User: The target is a YlxR family protein from Solirubrobacterales.

Target sequence: MRTCAGCGRRAPRADLHRFARVNGALVPDPAAVLPGRGAWLHESQQCFAAAVSRRGFQRAFRGPVHIPQNIVDSTHTWPRSASTS

Starting nanobody, numbered sequentially along the chain: QVQLQESGGGLVQAGGSLRLSCAASGSDIRYLQVGWYRQAPGKQREFVAISGDGNTYYAGSVKGRFTISRDNAKNTVYLQMNSLEPEDTAVYYCNVLKNFKAYWGQGTQVTVSA

The predicted pose of the binder on its target:
Amino acid sequence: MRTCAGCGRRAPRADLHRFARVNGALVPDPAAVLPGRGAWLHESQQCFAAAVSRRGFQRAFRGPVHIPQNIVDSTHTWPRSASTS
Amino acid sequence: QVQLQESGGGLVQAGGSLRLSCAASGSDIRYLQVGWYRQAPGKQREFVAISGDGNTYYAGSVKGRFTISRDNAKNTVYLQMNSLEPEDTAVYYCNVLKNFKAYWGQGTQVTVSA
Repeated sequence: MRTCAGCGRRAPRADLHRFARVNGALVPDPAAVLPGRGAWLHESQQCFAAAVSRRGFQRAFRGPVHIPQNIVDSTHTWPRSASTS
Repeated sequence: QVQLQESGGGLVQAGGSLRLSCAASGSDIRYLQVGWYRQAPGKQREFVAISGDGNTYYAGSVKGRFTISRDNAKNTVYLQMNSLEPEDTAVYYCNVLKNFKAYWGQGTQVTVSA
């Protein structure tokens, strides 16, 4: 179980994407092989936007982090919300 | 969907150099995060170098000796490996991230003899 940096809800690791911080930048880590603290996020545009606006990544890393534009661009292929019905 | 093919591995003496290549197809990698990872026998796969959004990152054990680069016209990623040591012996894997999914090549063997 991990806490989503966007919505703040706990979910199984299998339902979340892992990110690491490398030299101050957010780096996707889908294989969970990068060292250090992880930030975990639902595959959801809403959760990504919340993590940005509410500083969810900064809370997870306990410090500043830069979000590269290529990561931002990649999230518009995600569903709008995390829940499916 | 993204297909990766590594080349350039081989046997080299300690202190030598190799350049690995990773040709990508199925997607333009210009704006994608690319990287190199390696796995020695009996060990877990480890990060070597990552390039994305104009920045590069290196594992501490290779910093100053290895350089990641890319040629967007050829849709190809390179790893220049200098001052090679026996501890660098591993299968080296190219990696591309698209839509937060990891795509891996088959790997190329690098062996560094004393």

Expert: All structures and binding effects here are computed, and would need experiments to confirm them.

User: What does Y31K+N99Y do to the nanobody?

Expert: Computed binding stays about level, and the starting sequence remains the parent. CDR1 trades a ring for a positive charge while CDR3 gains a ring, but neither sequence can be placed reliably on the target, so there are no contacts to compare.

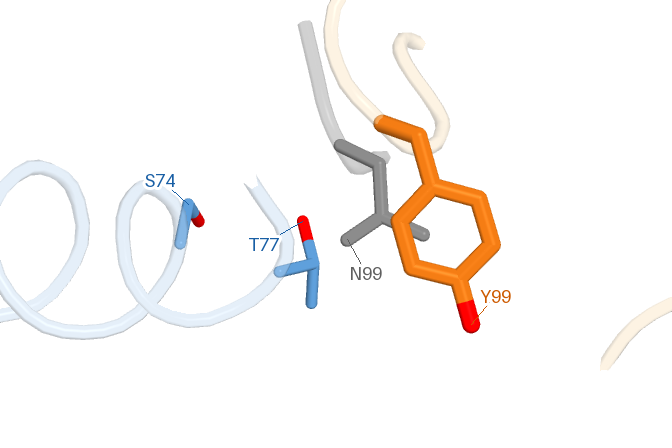
N99Y near target S74 and T77, with the old side chain gray, the new one orange and target residues blue. Each close-up shows one of several predicted models, with close polar atoms joined by dashes; only those that persist from model to model count as bonds in the text.

User: What about I50T?

Expert: The modelled interaction gets weaker, so the substitution is dropped. Threonine makes this CDR2 position smaller and more polar, but with the binding geometry still uncertain, no particular contact explains the loss.

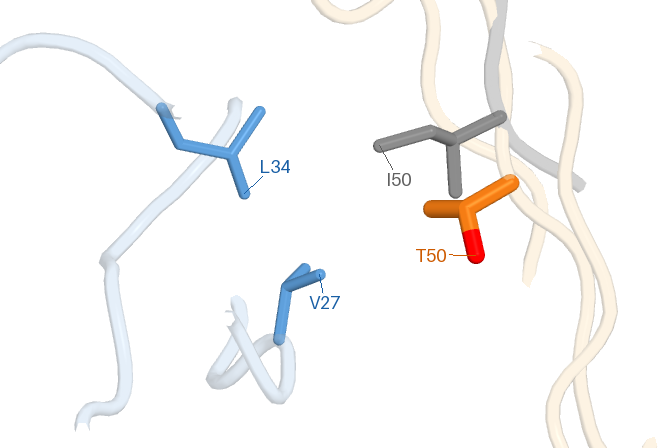
I50T beside target V27 and L34.

User: And L32G+I50T?

Expert: This design is also inferior by the score and is set aside. Glycine removes a side chain from CDR1 and may loosen the loop. Its own effect is unclear, since I50T alone is already unfavorable and no dependable complex emerges.

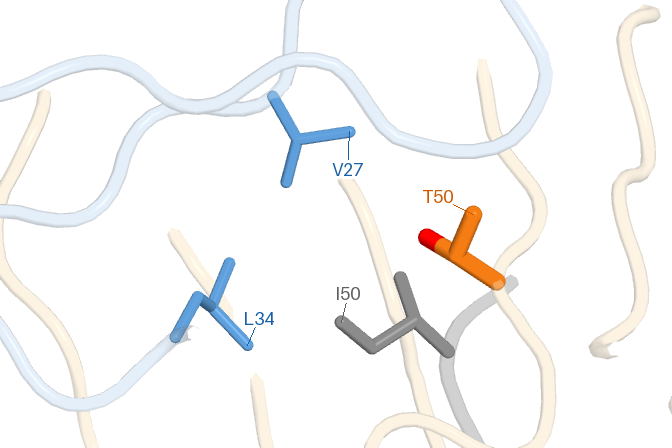
The I50T substitution of this pair, with target V27 and L34.

User: How does Q33L fare?

Expert: It is predicted to bind more weakly, so the binder keeps Q33. Leucine replaces a CDR1 amide with a side chain that cannot hydrogen bond, though the placement is too uncertain to say whether that matters.

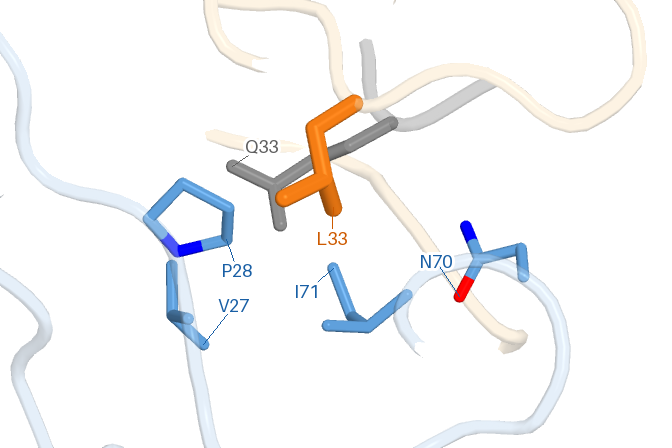
Q33L among target V27, P28, N70 and I71.

User: What happens with G52F+L97V?

Expert: Computed binding goes up sharply, and this design becomes the parent. The nanobody now has a well-defined position on the target. In CDR2, F52 lies against target P28, P68, N70 and I71, while V97 in CDR3 rests on target P30. A ring where glycine had no side chain plausibly anchors the loop on this largely nonpolar patch, but the substitutions arrive together, so neither can take sole credit.

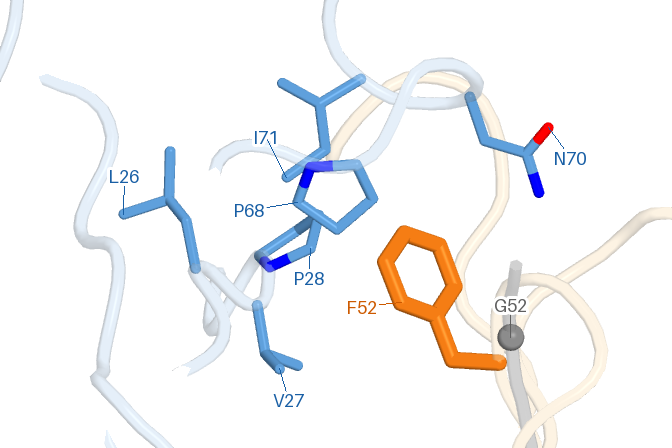
G52F with target residues including P28, P68, N70 and I71.

User: On that parent, what does F100L do?

Expert: The modelled interaction weakens, and F100 stays. Its ring reaches from CDR3 to target H17, F19, P28 and W78. Leucine keeps most of these and adds target S74, but loses H17, and binder D53 loses its hydrogen bond to target N70. A flat ring probably suits these aromatic neighbors better than a branched chain does.

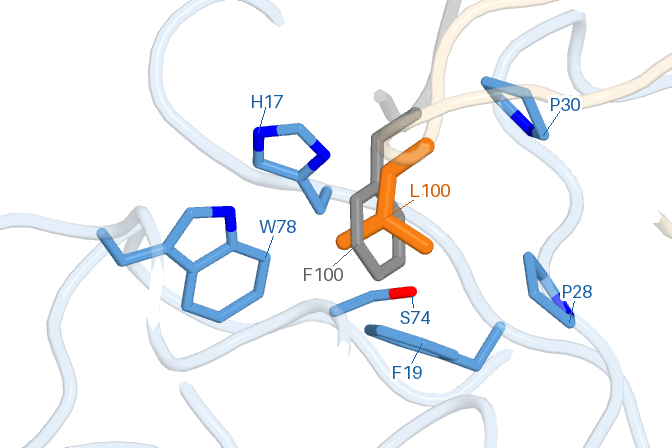
F100L amid target H17, F19, P28, S74 and W78.

User: How about F52I+F100W?

Expert: This is expected to be a weaker binder and is not kept. Binder I52 only grazes target P28 and N70, giving up the contacts F52 makes with P68 and I71. Binder W100 meets the same target residues as F100. That points toward position 52 as the cost, although the pair does not isolate it.

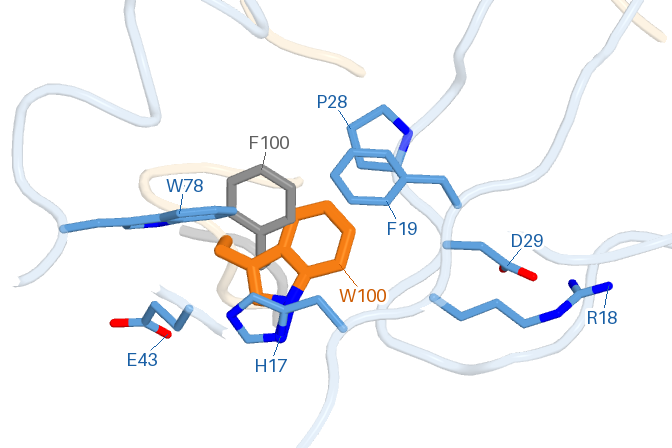
F100W with target H17, F19, P28 and W78 among its neighbors.

User: Does A102S change anything?

Expert: Computed binding is essentially unchanged, so the parent stands. Alanine and serine alike just brush target P30 and A31 from CDR3, and the added hydroxyl gains no hydrogen bond to the target. Binder W104 loses contact with target A31 at no evident cost.

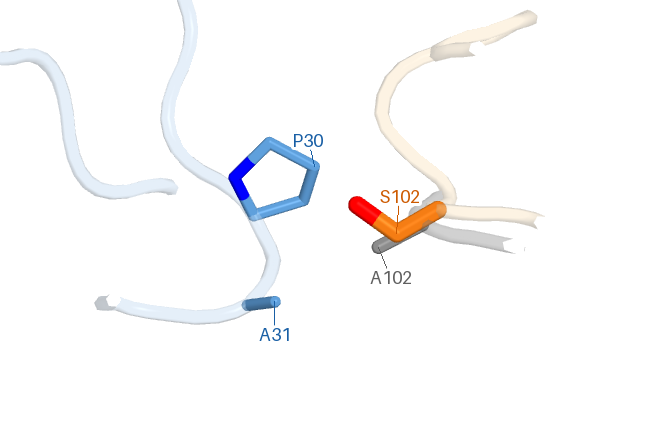
A102S next to target P30 and A31.

User: What comes of F52Y+F100H?

Expert: Computed binding falls steeply, and the design is discarded. In the parent, F52 covers the target patch around P68 and I71, and F100 the one around F19 and W78. With both replaced, the nanobody can no longer be positioned with confidence. Both new rings carry polar groups that may be costly to bury, but their shares of the loss cannot be separated.

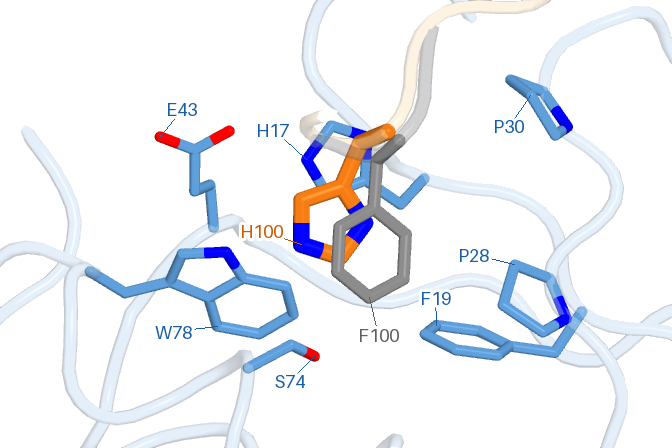
F100H, laid onto the parent's pose, near target H17, F19, P28 and W78.

User: What is the effect of Y57T?

Expert: It is about equal by the score and is not carried forward. In CDR2, Y57 leans on target V22 and N23, whereas threonine keeps V22 and hydrogen bonds to N23. Binder I50 also reaches target V22, while the bond from binder D53 to target N70 disappears. The large ring seems dispensable here.

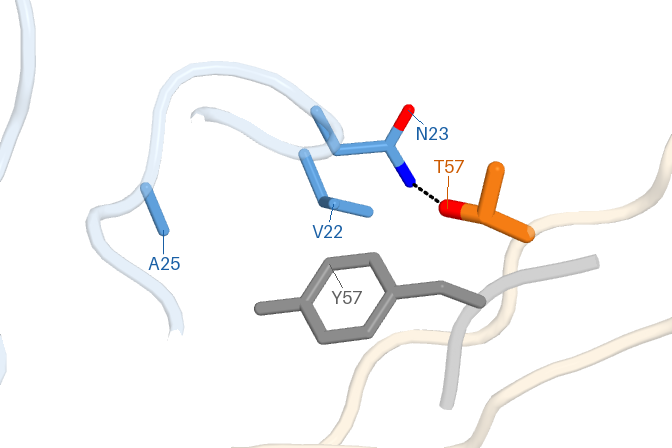
Y57T beside target V22, N23 and A25.

User: And Q33F?

Expert: The modelled interaction is about as strong as before, so Q33 stays. The glutamine hydrogen bonds to the backbone of target P28, and phenylalanine exchanges that for nonpolar contact with target V27, P28 and I71. Binder I50 and V97 gain contacts, while binder D53 and W104 lose some. The gains and losses may simply cancel.

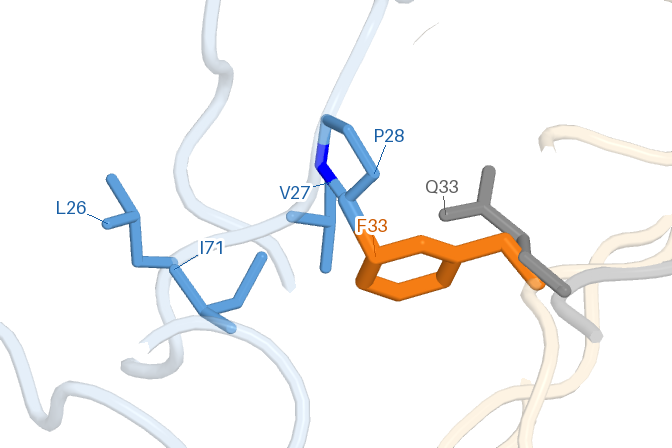
Q33F with target L26, V27, P28 and I71.

User: Where does I50H land?

Expert: It is predicted to bind about as tightly as the parent, which is retained. Binder I50 touches target L34, and histidine adds target V22. The backbone of binder T56 gains a hydrogen bond to target N23, but binder Y37 leaves target L34 and binder F52 leaves target P28 and P68, which looks like another even trade.

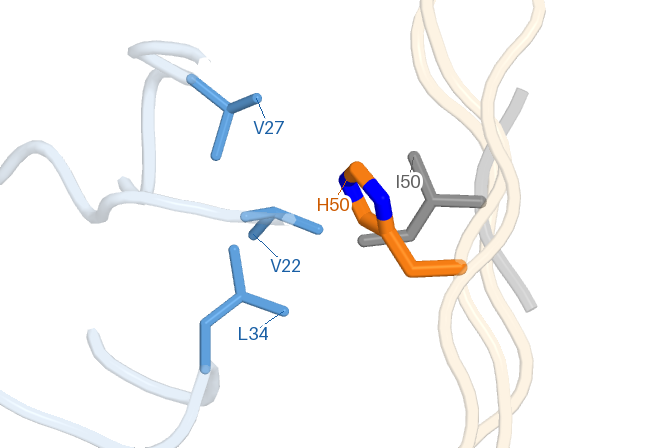
I50H near target V22, V27 and L34.

User: What does Y57D do?

Expert: Computed binding goes up, making this the new parent. Aspartate contacts target V22 and N23 just as tyrosine does, but its surroundings shift. The binder's T56 backbone hydrogen bonds to target N23, and F52 moves from target P28, P68 and N70 toward V22 and A25. The short acidic side chain may let CDR2 settle differently. Size alone is an unlikely explanation, because threonine brings no gain.

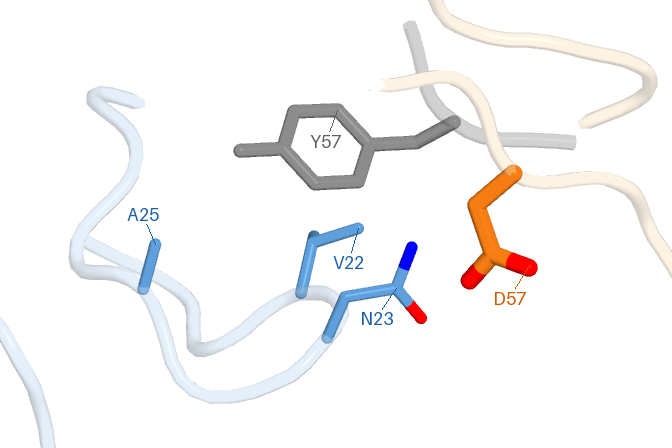
Y57D alongside target V22, N23 and A25.

User: How does T56D+D57H compare?

Expert: It is inferior by the score, so T56 and D57 remain. Binder H57 keeps target V22 and N23 and adds a hydrogen bond to N23, but D56 lacks the backbone bond that T56 makes there. Binder F52 slides back toward target P28 and N70, and V97 loses target P28. The pair appears to undo the parent's CDR2 arrangement.

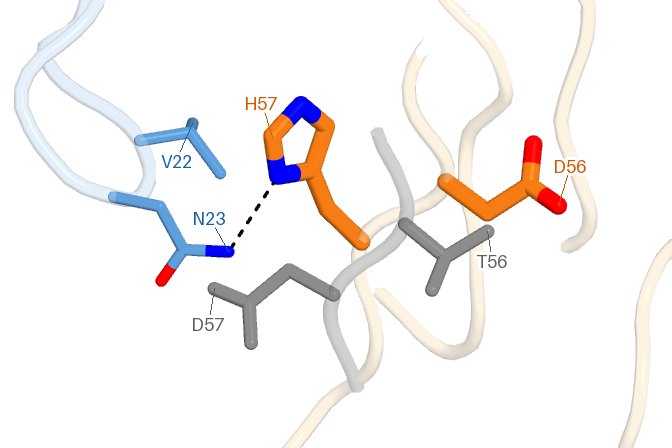
T56D+D57H with target V22 and N23.

User: What about Q33W+D57F?

Expert: The design is expected to be a much weaker binder and is dropped. Binder W33 sits against target V27 and P28 without glutamine's bond to the P28 backbone, while F57 still meets target V22 and N23. Binder T56 loses its bond to N23, F52 loses target V22, and W104 loses target A31. New contacts from binder Y31 and F100 do not compensate. Added bulk may displace the loops, though either substitution could be responsible.

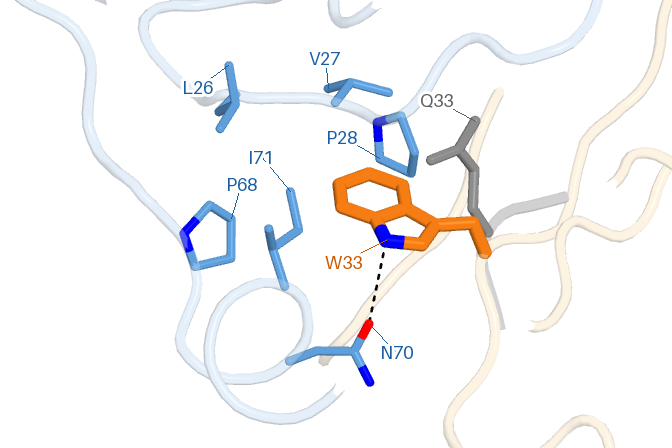
Q33W among target residues including V27, P28, N70 and I71.

User: What happens with N55Q?

Expert: The modelled interaction gets stronger, and the design takes over as parent. In CDR2, N55 has no lasting contact with the target, while glutamine, longer by a methylene, lightly reaches target N23 and A25. The extra reach may help, but such faint contacts do not fully explain the gain.

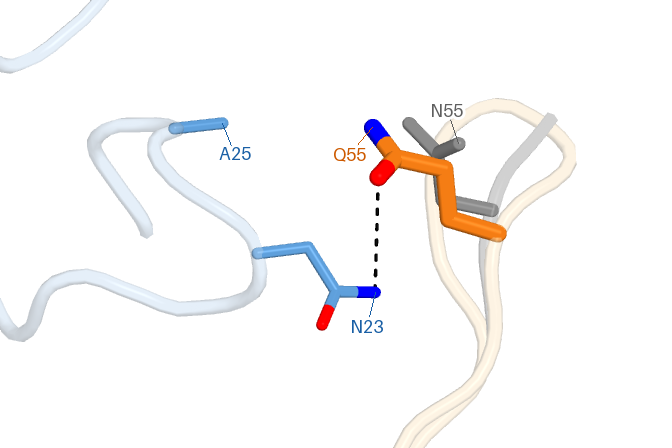
N55Q near target N23 and A25.

User: And F52V+D57Y?

Expert: It is predicted to bind far more weakly, so the parent holds. Binder F52 now spans target V22, A25 and V27, whereas valine only skims V27. Binder Y57 keeps target V22 and hydrogen bonds to N23, yet the T56 backbone bond to N23 is lost. In the binder's framework, Y37 and W104 lose target L34 and V33 respectively, suggesting a disturbance well beyond CDR2.

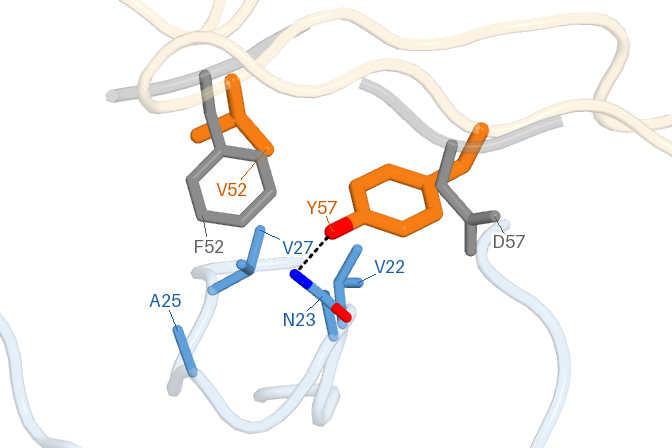
F52V+D57Y with target V22, N23, A25 and V27.

User: How does F100S fare?

Expert: Computed binding goes down a long way, and F100 is retained. Its ring nestles among target F19, P28, S74, T75 and W78, while serine manages only a glancing contact with target P30. A small polar side chain presumably leaves this hydrophobic site unfilled, which fits the milder loss with leucine.

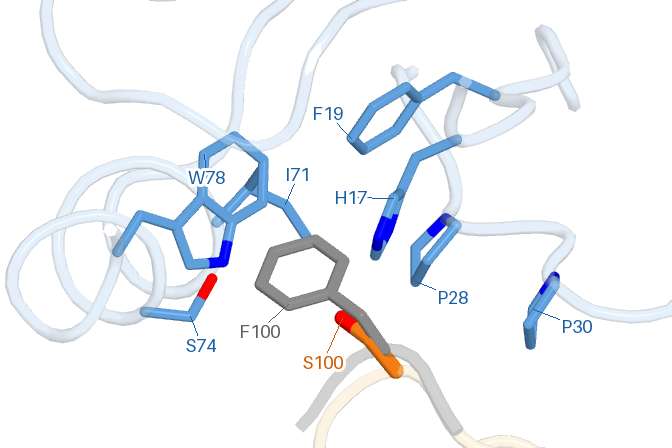
F100S amid target F19, P28, P30, S74 and W78.

User: What does F52V do by itself?

Expert: The modelled interaction gets weaker, and the substitution is not adopted. Valine holds on to target V27 but loses V22 and A25, probably because it lacks the ring's reach. The loss is smaller than with F52V+D57Y on the same parent, implying that D57Y adds harm in that pair.

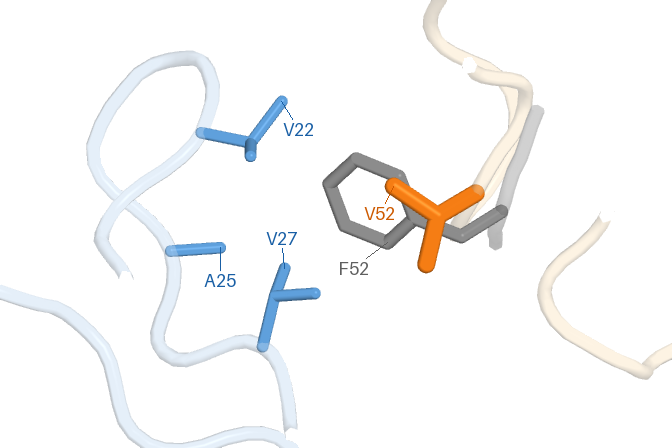
F52V beside target V22, A25 and V27.

User: Which design is best overall, and what does this target want from a binder?

Expert: The best carries G52F+N55Q+Y57D+L97V and is predicted to bind far more tightly than the starting nanobody.

Its sequence: QVQLQESGGGLVQAGGSLRLSCAASGSDIRYLQVGWYRQAPGKQREFVAISFDGQTDYAGSVKGRFTISRDNAKNTVYLQMNSLEPEDTAVYYCNVVKNFKAYWGQGTQVTVSA

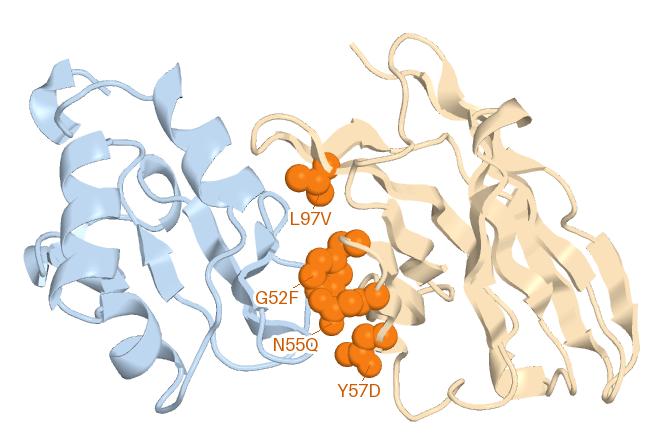
The whole final complex, with the target pale blue, the binder pale orange and side chains that differ from the start as orange spheres.

User: What should I take from it?

Expert: The predictions favor two phenylalanine anchors on the binder: F52 across target V22, A25 and V27, and F100 against target F19, P28, S74, T75 and W78. Nonpolar contacts support them, with binder V97 on target P28 and P30, I50 on target L34, and framework residues Y37, F47 and W104 along target A31, V33, L34 and P35.

Near target N23, the predictions prefer polar side chains, Q55 and D57, with the binder's T56 backbone hydrogen bonded to N23. Binder Q33 bonds to the backbone of target P28, though phenylalanine does about as well there on an earlier parent. Histidine at binder position 50 and serine at 102 are similarly tolerated.

They disfavor shrinking either anchor, making both anchors more polar, and the tested pairs that put a ring back at binder position 57. An extra hydrogen bond is no guarantee of stronger computed binding, so each substitution is best judged by what it gains and loses across the whole interface.